Client: The site on my target, a globin domain-containing protein from Spirosomataceae, mixes greasy and aromatic side chains with hydroxyls and charges of both signs. How does a binder cover the nonpolar parts without stranding the polar ones?

The target sequence is: MDARQILIIKHSWSYILLQSGQMEQMSALFYKTLFLDFPALKTLFHNDLAAQTRKFTDMMTFLVAHLQFPDELEGEMRALAQRHVAYGVHAVDYDLVGSVLLKTLARLLSERWTLELQTAWQTLYQTLSNAMQYNARQIL

My starting design, an 87-residue minibinder, is: MDEFFKEKLRYILEALKDGKLSEDNFARYLFLLIYVNYPGIDEEEFEEFAEVFLEIAEELGIDDDKVKEYFEKAKEYFEEMAEARFI

Co-folded model of the target and the binder:
């Protein structure tokens, strides 16, 4: 990812954070869309929306904050992968989650969801997914 | 601190003043805003941010004691984020 891509990702995430109630709306839309499109994943997530919204927000904020700090990101990616292997998450599940995340961002950002921003978020998610799958394989 | 980030701080303070954010959510969103843009912030930088934050709050007529309280909560969230792990 280049510096321009990192900047526009941080700006888009800051925009969502600044909109009153947007984080709760994003989390609710993300999980609703995920379970509507992929009902089998429901068993991997808890039903407490407030707690799940906090975890989702914290994780996304950490990832976005550390885009230019690969050592911090790598350590957290390893820990995250370990937890998701224990949950029973498979490689194909990361692709499903990624598609739902991008759909959710597109809906919330609306006219701000440019091709450039979409490309940046797709690159971020692919990097995350690759790191998660790599670290999951090292455990197995 | 650049002018773009000062505008973001002003926005969240205006939301608090207008009742668009609860006090609990304000401290958390303040933390998240700082964290996403300055994840490596140290104690001296935090103090500098607090000074700018209070200047903006004064301009908006917001009670300084409340703002200081929420900024201290934001510092606590930084410590929690370093220890907390996600989904």
């Amino acid at each position: 990812m280049d510096a321009r891509q990192i900047l526009i990702i941080k700006h888009s995430w800051s925009y969502i954070l600044l909109q009153s109630g947007q984080m709760e709306q994003m989390s609710a839309l993300f999980y609703k869309t995920l379970f509507l499109d992929f009902p089998a994943l429901k068993t991997l997530f808890h039903n407490d929306l407030a707690a799940q919204t906090r975890k989702f927000t914290d994780m996304m904020t950490f990832l976005v904050a550390h885009l230019q700090f690969p050592d911090e990101l790598e350590g957290e990616m390893r820990a995250l992968a370990q937890r998701h292997v224990a949950y029973g998450v498979h490689a194909v599940d990361y692709d499903l989650v990624g598609s739902v995340l991008l759909k959710t961002l597109a809906r919330l950002l609306s006219e701000r969801w440019t091709l450039e921003l979409q490309t940046a978020w797709q690159t971020l998610y692919q990097t995350l997914s690759n790191a998660m799958q790599y670290n999951a394989r090292q455990i197995l | 601190m650049d002018e773009f980030f000062k505008e973001k701080l002003r926005y969240i303070l205006e939301a608090l003043k207008d009742g668009k954010l609860s006090e609990d959510n304000f401290a958390r969103y303040l933390f998240l805003l700082i964290y996403v843009n300055y994840p490596g912030i140290d104690e001296e930088e935090f103090e500098e941010f607090a000074e700018v934050f209070l200047e903006i709050a004064e301009e908006l007529g917001i009670d300084d004691d409340k703002v200081k309280e929420y900024f201290e909560k934001a510092k606590e969230y930084f410590e929690e984020m370093a220890e907390a792990r996600f989904i």

Consultant: We can compare variants with the baseline, meaning the best design so far. Every structure and binding verdict here is predicted, and none is measured.

At the start, the binder's first helix lies against target H11 and L18. Its second helix runs across the site, touching target K10, L17, R54, D58 and the stretch from T61 to H66. The following loop reaches target F69, and the binder's fourth helix and tail lie near target D58 and F62.

Client: What does R28→D do in the second helix?

Consultant: It ranks worse. Binder R28 forms a salt bridge with target D58 and rests against target R54, despite their like charges. The aspartate variant cannot be placed reliably, so its contacts are unknown, but an acid facing D58 would plausibly turn attraction into repulsion.

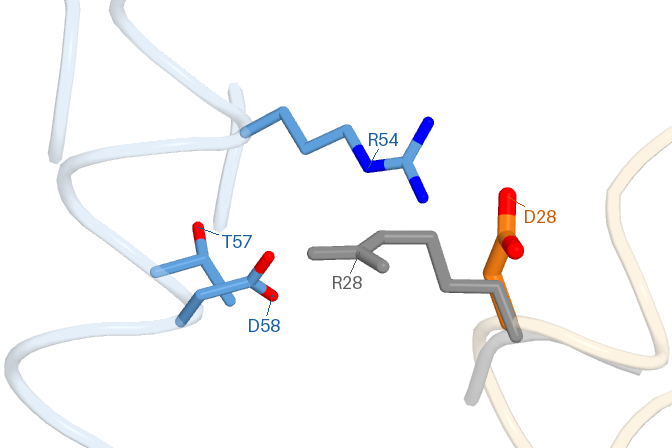
R28→D is overlaid on the earlier pose near target R54, T57 and D58, with the old side chain gray, the new one orange and target residues blue. Throughout, dashed lines are the polar contacts of just the one model drawn; the text counts only contacts that most of the models share.

Client: And R28→L + V36→T + Y77→F?

Consultant: That variant is predicted to bind much more weakly, and its position is uncertain. Leucine cannot keep the salt bridge to target D58. In the baseline, binder V36 touches target V64 and hydrogen-bonds through its backbone to target K10, while binder Y77 has no steady partner. This result cannot apportion the blame.

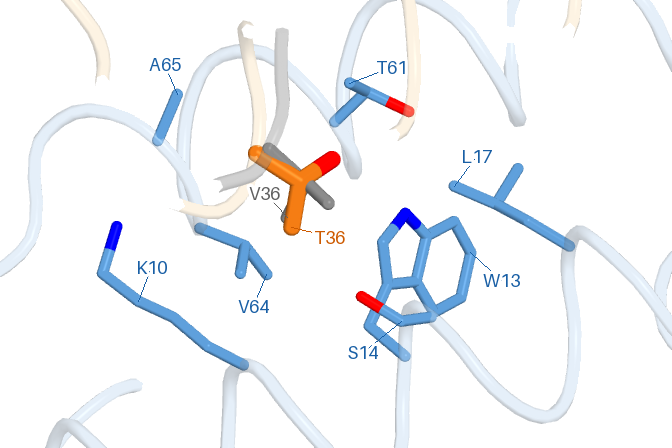
V36→T is shown with target K10, W13 and V64.

Client: How about V36→F?

Consultant: It is far inferior by the score, with no dependable binding arrangement. Valine fits against target V64 with its backbone in reach of target K10. A phenyl ring probably needs more room than that spot offers.

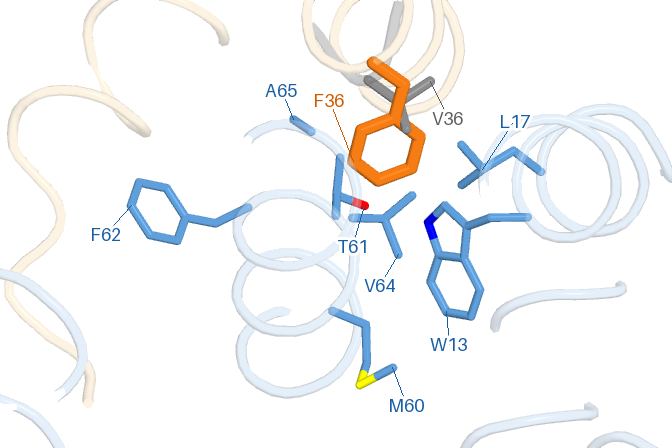
V36→F is laid onto the earlier pose near target W13, T61 and V64.

Client: What happens with R85→L in the tail?

Consultant: The ranking is essentially unchanged. The arginine only grazes target R83, whereas leucine settles against target M59. Meanwhile, binder F86 loses its contact with target D58 and its backbone hydrogen bond to target R83, so gain and loss may cancel.

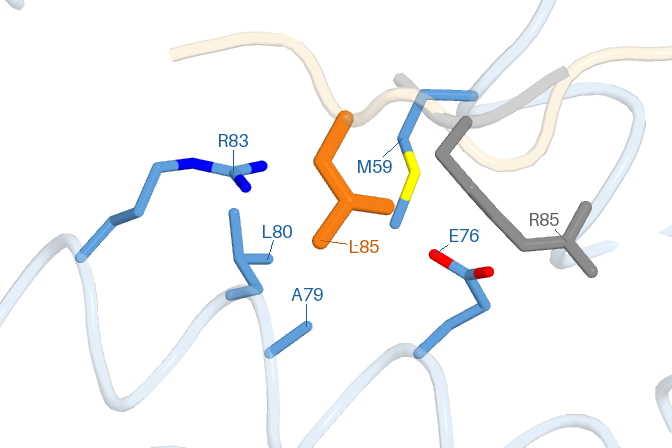
R85→L is shown near target M59 and R83, with the old binder laid onto the new pose.

Client: And L32→I, in the second helix?

Consultant: It is computed to be neutral. Leucine touches target L17, T57 and T61, while isoleucine keeps L17 and trades the threonines for target M23. Binder Y29 picks up target L18 as binder Y11 loses it, and binder R28 gives up both its salt bridge and its closeness to the charge of target R54. The interface seems able to rearrange around either aliphatic shape.

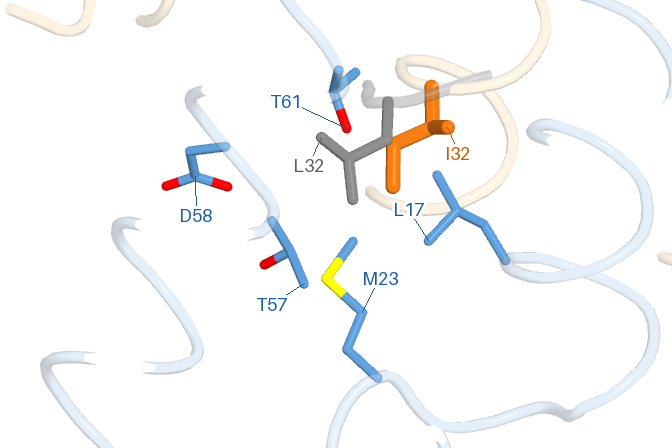
L32→I is shown with target L17, M23, T57 and T61.

Client: What about I87→K at the C-terminus?

Consultant: It ranks about level with the baseline. Isoleucine's backbone hydrogen bond to target R83 gives way to glancing contact with target R83 and Y87, which suggests that bond contributes little.

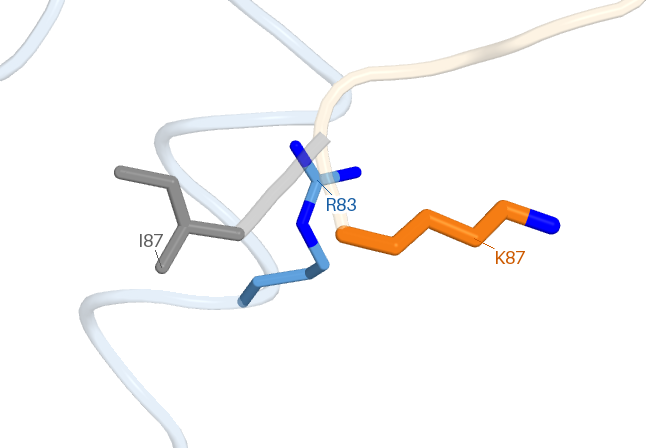
I87→K is shown beside target R83, with the old binder laid onto the new pose.

Client: How does P39→I fare, in the loop after the second helix?

Consultant: It is predicted to bind more weakly. Proline nestles against target A65 and F69, and the isoleucine variant has no trustworthy placement. Both residues are nonpolar, so proline's compact ring or its restraint on the loop may be what matters.

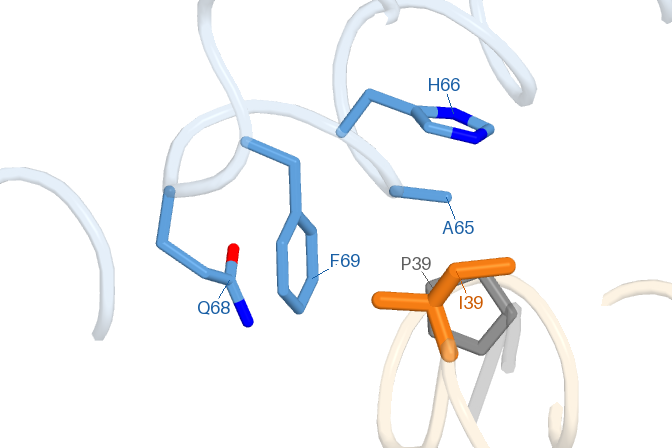
P39→I is shown with target A65 and F69.

Client: What about V36→T alone?

Consultant: This variant is predicted to bind more tightly and becomes the baseline. Threonine keeps the backbone hydrogen bond to target K10, and now lies against target K10 and W13 in place of V64. It is about valine's size, and its hydroxyl may suit these partly polar neighbors. The earlier triple's loss therefore probably involves its other mutations.

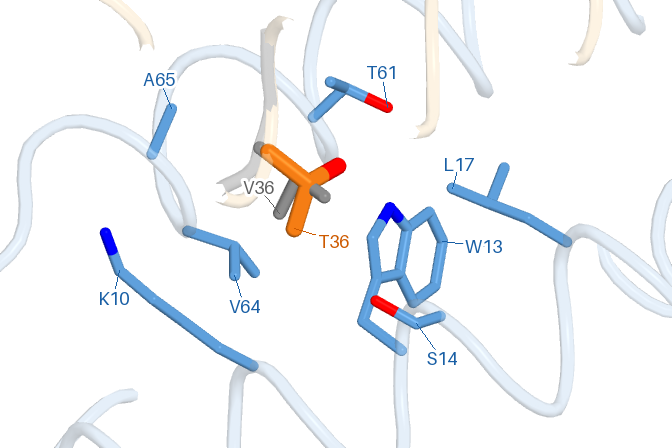
V36→T is shown with target K10, W13 and V64.

Client: And A15→Q + G40→D + R85→H?

Consultant: The combination ranks better, so all three carry forward. Binder D40 leans on target F69, where glycine had no steady contact. Position 15 in the first helix has no lasting partner either way, and position 85 swaps a faint touch on target K55 for one on target R83. The added loop contact could explain the gain, but no mutation is isolated.

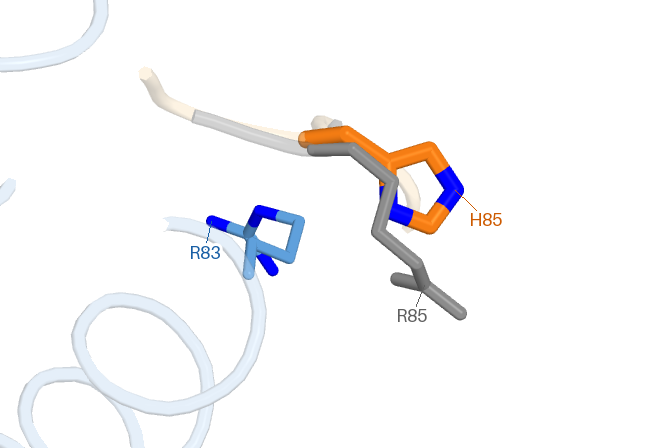
R85→H is shown beside target R83.

Client: What comes of N37→Q + Y77→R + E80→L?

Consultant: It is computed to be strongly unfavorable. Binder N37 hydrogen-bonds to target S14, while the longer glutamine merely brushes target K10 and H11. In the fourth helix, leucine removes binder E80's salt bridge to target R54, and position 77 loses its light touch on R54. Binder L32 also leaves target T57. The lost polar pairings are likely causes, though their shares are unknown.

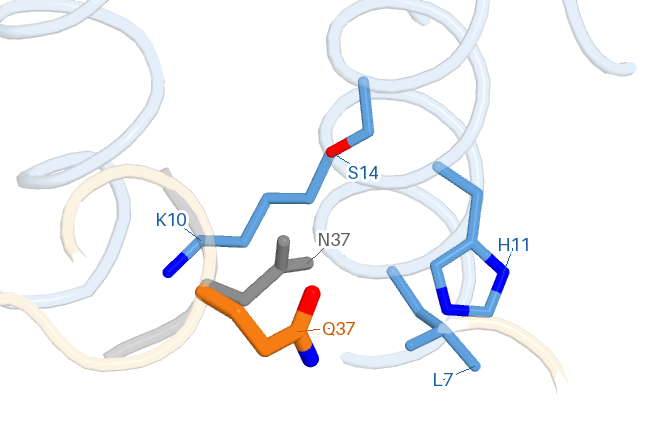
N37→Q is shown with target K10, H11 and S14.

Client: What does Y35→F do in the second helix?

Consultant: It is inferior by the score. Both rings lie against target T61, F62, A65 and H66, so the contacts do not explain why removing the hydroxyl costs anything.

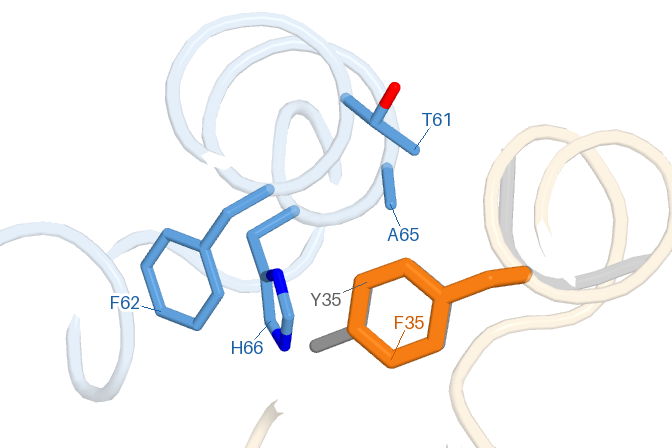
Y35→F is shown with target T61, F62, A65 and H66.

Client: And Y11→E in the first helix?

Consultant: That is computed to be favorable, and it joins the baseline. Glutamate still touches target L18, presumably through its methylene groups. Binder Q15 now hydrogen-bonds to the backbone of L18, binder Y29 shifts from L18 to target L17, and binder L33 meets target S14. Removing the bulky ring may let both helices seat more comfortably.

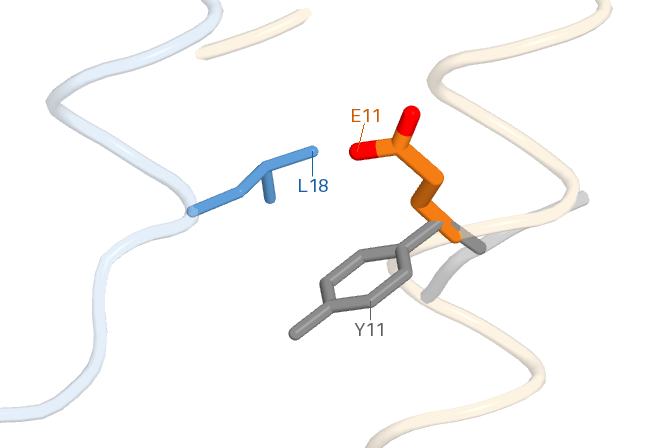
Y11→E is shown beside target L18.

Client: How does Y29→F compare, in the second helix?

Consultant: It ranks far worse. Tyrosine touches target L17, and phenylalanine spreads across target S14, L17 and L18. However, binder L32 loses target T57 and binder Y35 loses target T61. The ring may draw the helix out of position, so extra local contact need not help the whole interface.

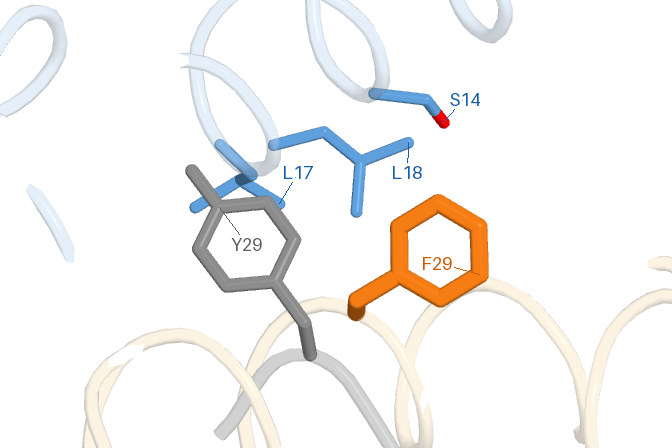
Y29→F is shown near target S14, L17 and L18, with the old binder laid onto the new pose.

Client: What about Y35→F on the present baseline?

Consultant: This time the ranking hardly moves, and tyrosine stays. Either ring again covers target T61, F62, A65 and H66. The hydroxyl's value may depend on the rest of the design, but neither comparison favors removing it.

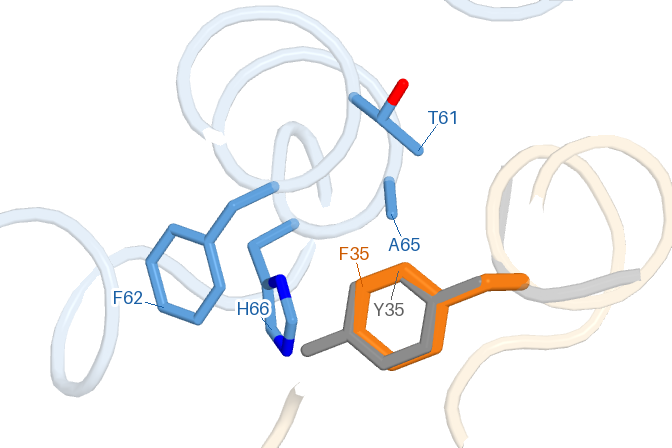
Y35→F is shown against target T61, F62, A65 and H66.

Client: And I12→N + Q15→D + D40→L?

Consultant: Much weaker binding is predicted, with no credible docked structure. In the baseline, binder I12 touches target L18, binder Q15 bonds to that residue's backbone, and binder D40 meets target F69. Asparagine is a poor match for leucine, and aspartate lacks glutamine's reach and hydrogen-bond donor. Either could hurt, as could the loop mutation.

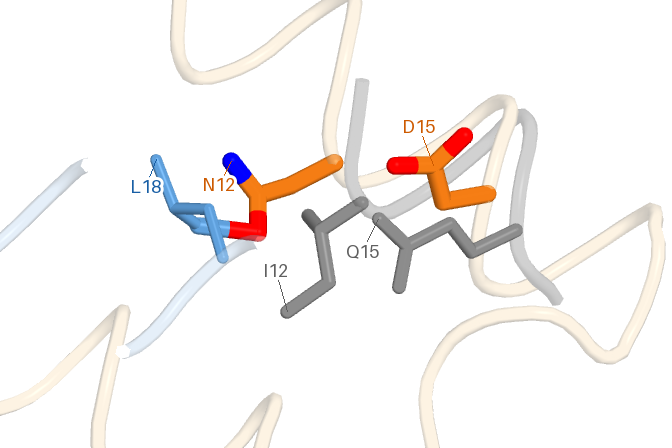
I12→N and Q15→D are shown around target L18.

Client: What is the result of A27→P + Y35→F + D42→N?

Consultant: It is about equal by the score, so the baseline stands. Binder positions 27 and 42 have no steady target contact before or after. Binder F35 keeps target F62, A65 and H66 but drops T61, and binder I87 gains target F45. The aromatic ring again seems to do most of the work at position 35.

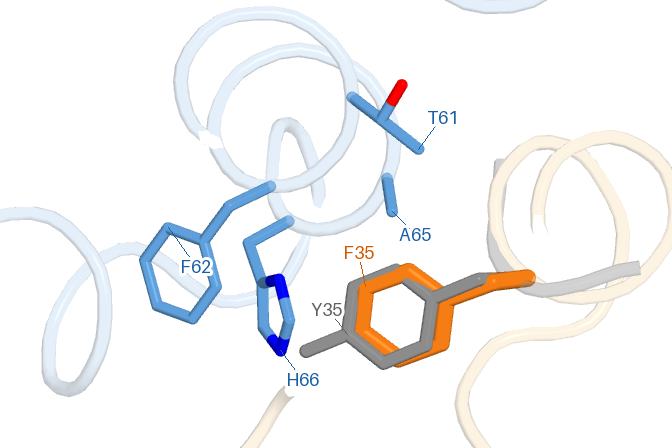
Y35→F is shown with target T61, F62, A65 and H66.

Client: How about R28→W + Y29→I + I87→D?

Consultant: Together they are computed to be neutral and are not kept. Binder W28 lies along target R54 and T57 and hydrogen-bonds to target D58, so an uncharged donor may be able to replace the salt bridge. Binder I29 keeps target L17. Binder D87 touches target F45 and hydrogen-bonds to target Y87, where isoleucine had no steady partner.

Elsewhere, binder L33 gains target L17 and L18, binder M81 gains target F62, and binder L32 loses target T57. Helpful and harmful effects could be masking each other.

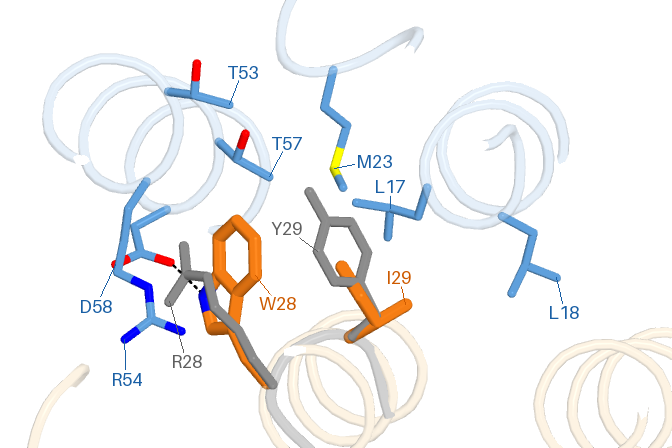
R28→W and Y29→I are shown with target L17, R54, T57 and D58.

Client: And I12→V + Y29→H + M81→E?

Consultant: The variant is far inferior by the score. Binder V12 still reaches target L18, but the more polar H29 only skims target L17. Binder M81 rests against target D58, whereas glutamate has no lasting contact, perhaps because the acids repel. Either loss might contribute.

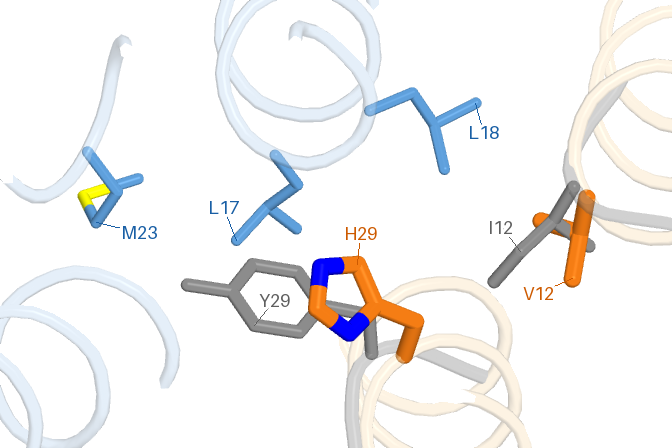
Y29→H and I12→V are shown with target L17, L18 and M23.

Client: Which design comes out best overall?

Consultant: The one carrying Y11→E + A15→Q + V36→T + G40→D + R85→H. It ranks far better than the start and has a confidently predicted interface.

Its sequence is: MDEFFKEKLREILEQLKDGKLSEDNFARYLFLLIYTNYPDIDEEEFEEFAEVFLEIAEELGIDDDKVKEYFEKAKEYFEEMAEAHFI

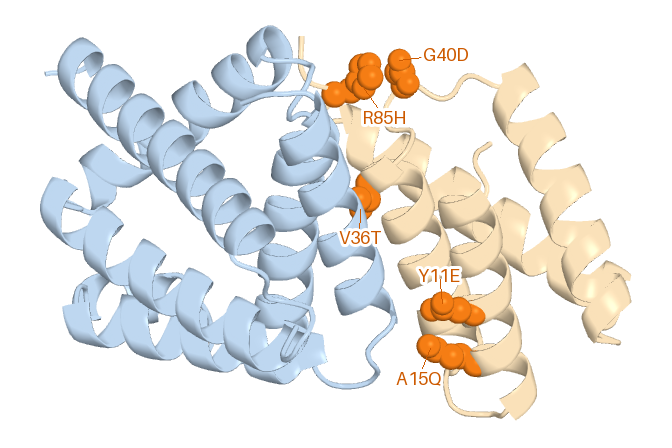
The final complex shows the target in pale blue, the binder in pale orange and the side chains that differ from the start as orange spheres.

Client: So what does this target want from a binder?

Consultant: The predictions favor a second helix that combines close packing with well-placed polar groups. That means an aliphatic residue at binder position 32 against target L17, an aromatic ring at 35 over target F62, A65 and H66, and a small threonine at 36 beside target K10 and W13. Tyrosine is the safest choice at 29, and proline is preferred at 39, by target F69.

Around target L18, they favor glutamate over tyrosine at binder position 11. With less certainty, since the evidence comes from combined mutations, they support a nonpolar residue at 12, glutamine at 15, aspartate at 40, N37 for target S14 and E80 for target R54. Target D58 appears to suit a hydrogen-bond donor at binder position 28, while tail positions 85 and 87 look tolerant.

The predictions argue against acids facing target D58, a bulky ring at binder position 36, and phenylalanine at 29, whose added contacts come with losses farther along the helix.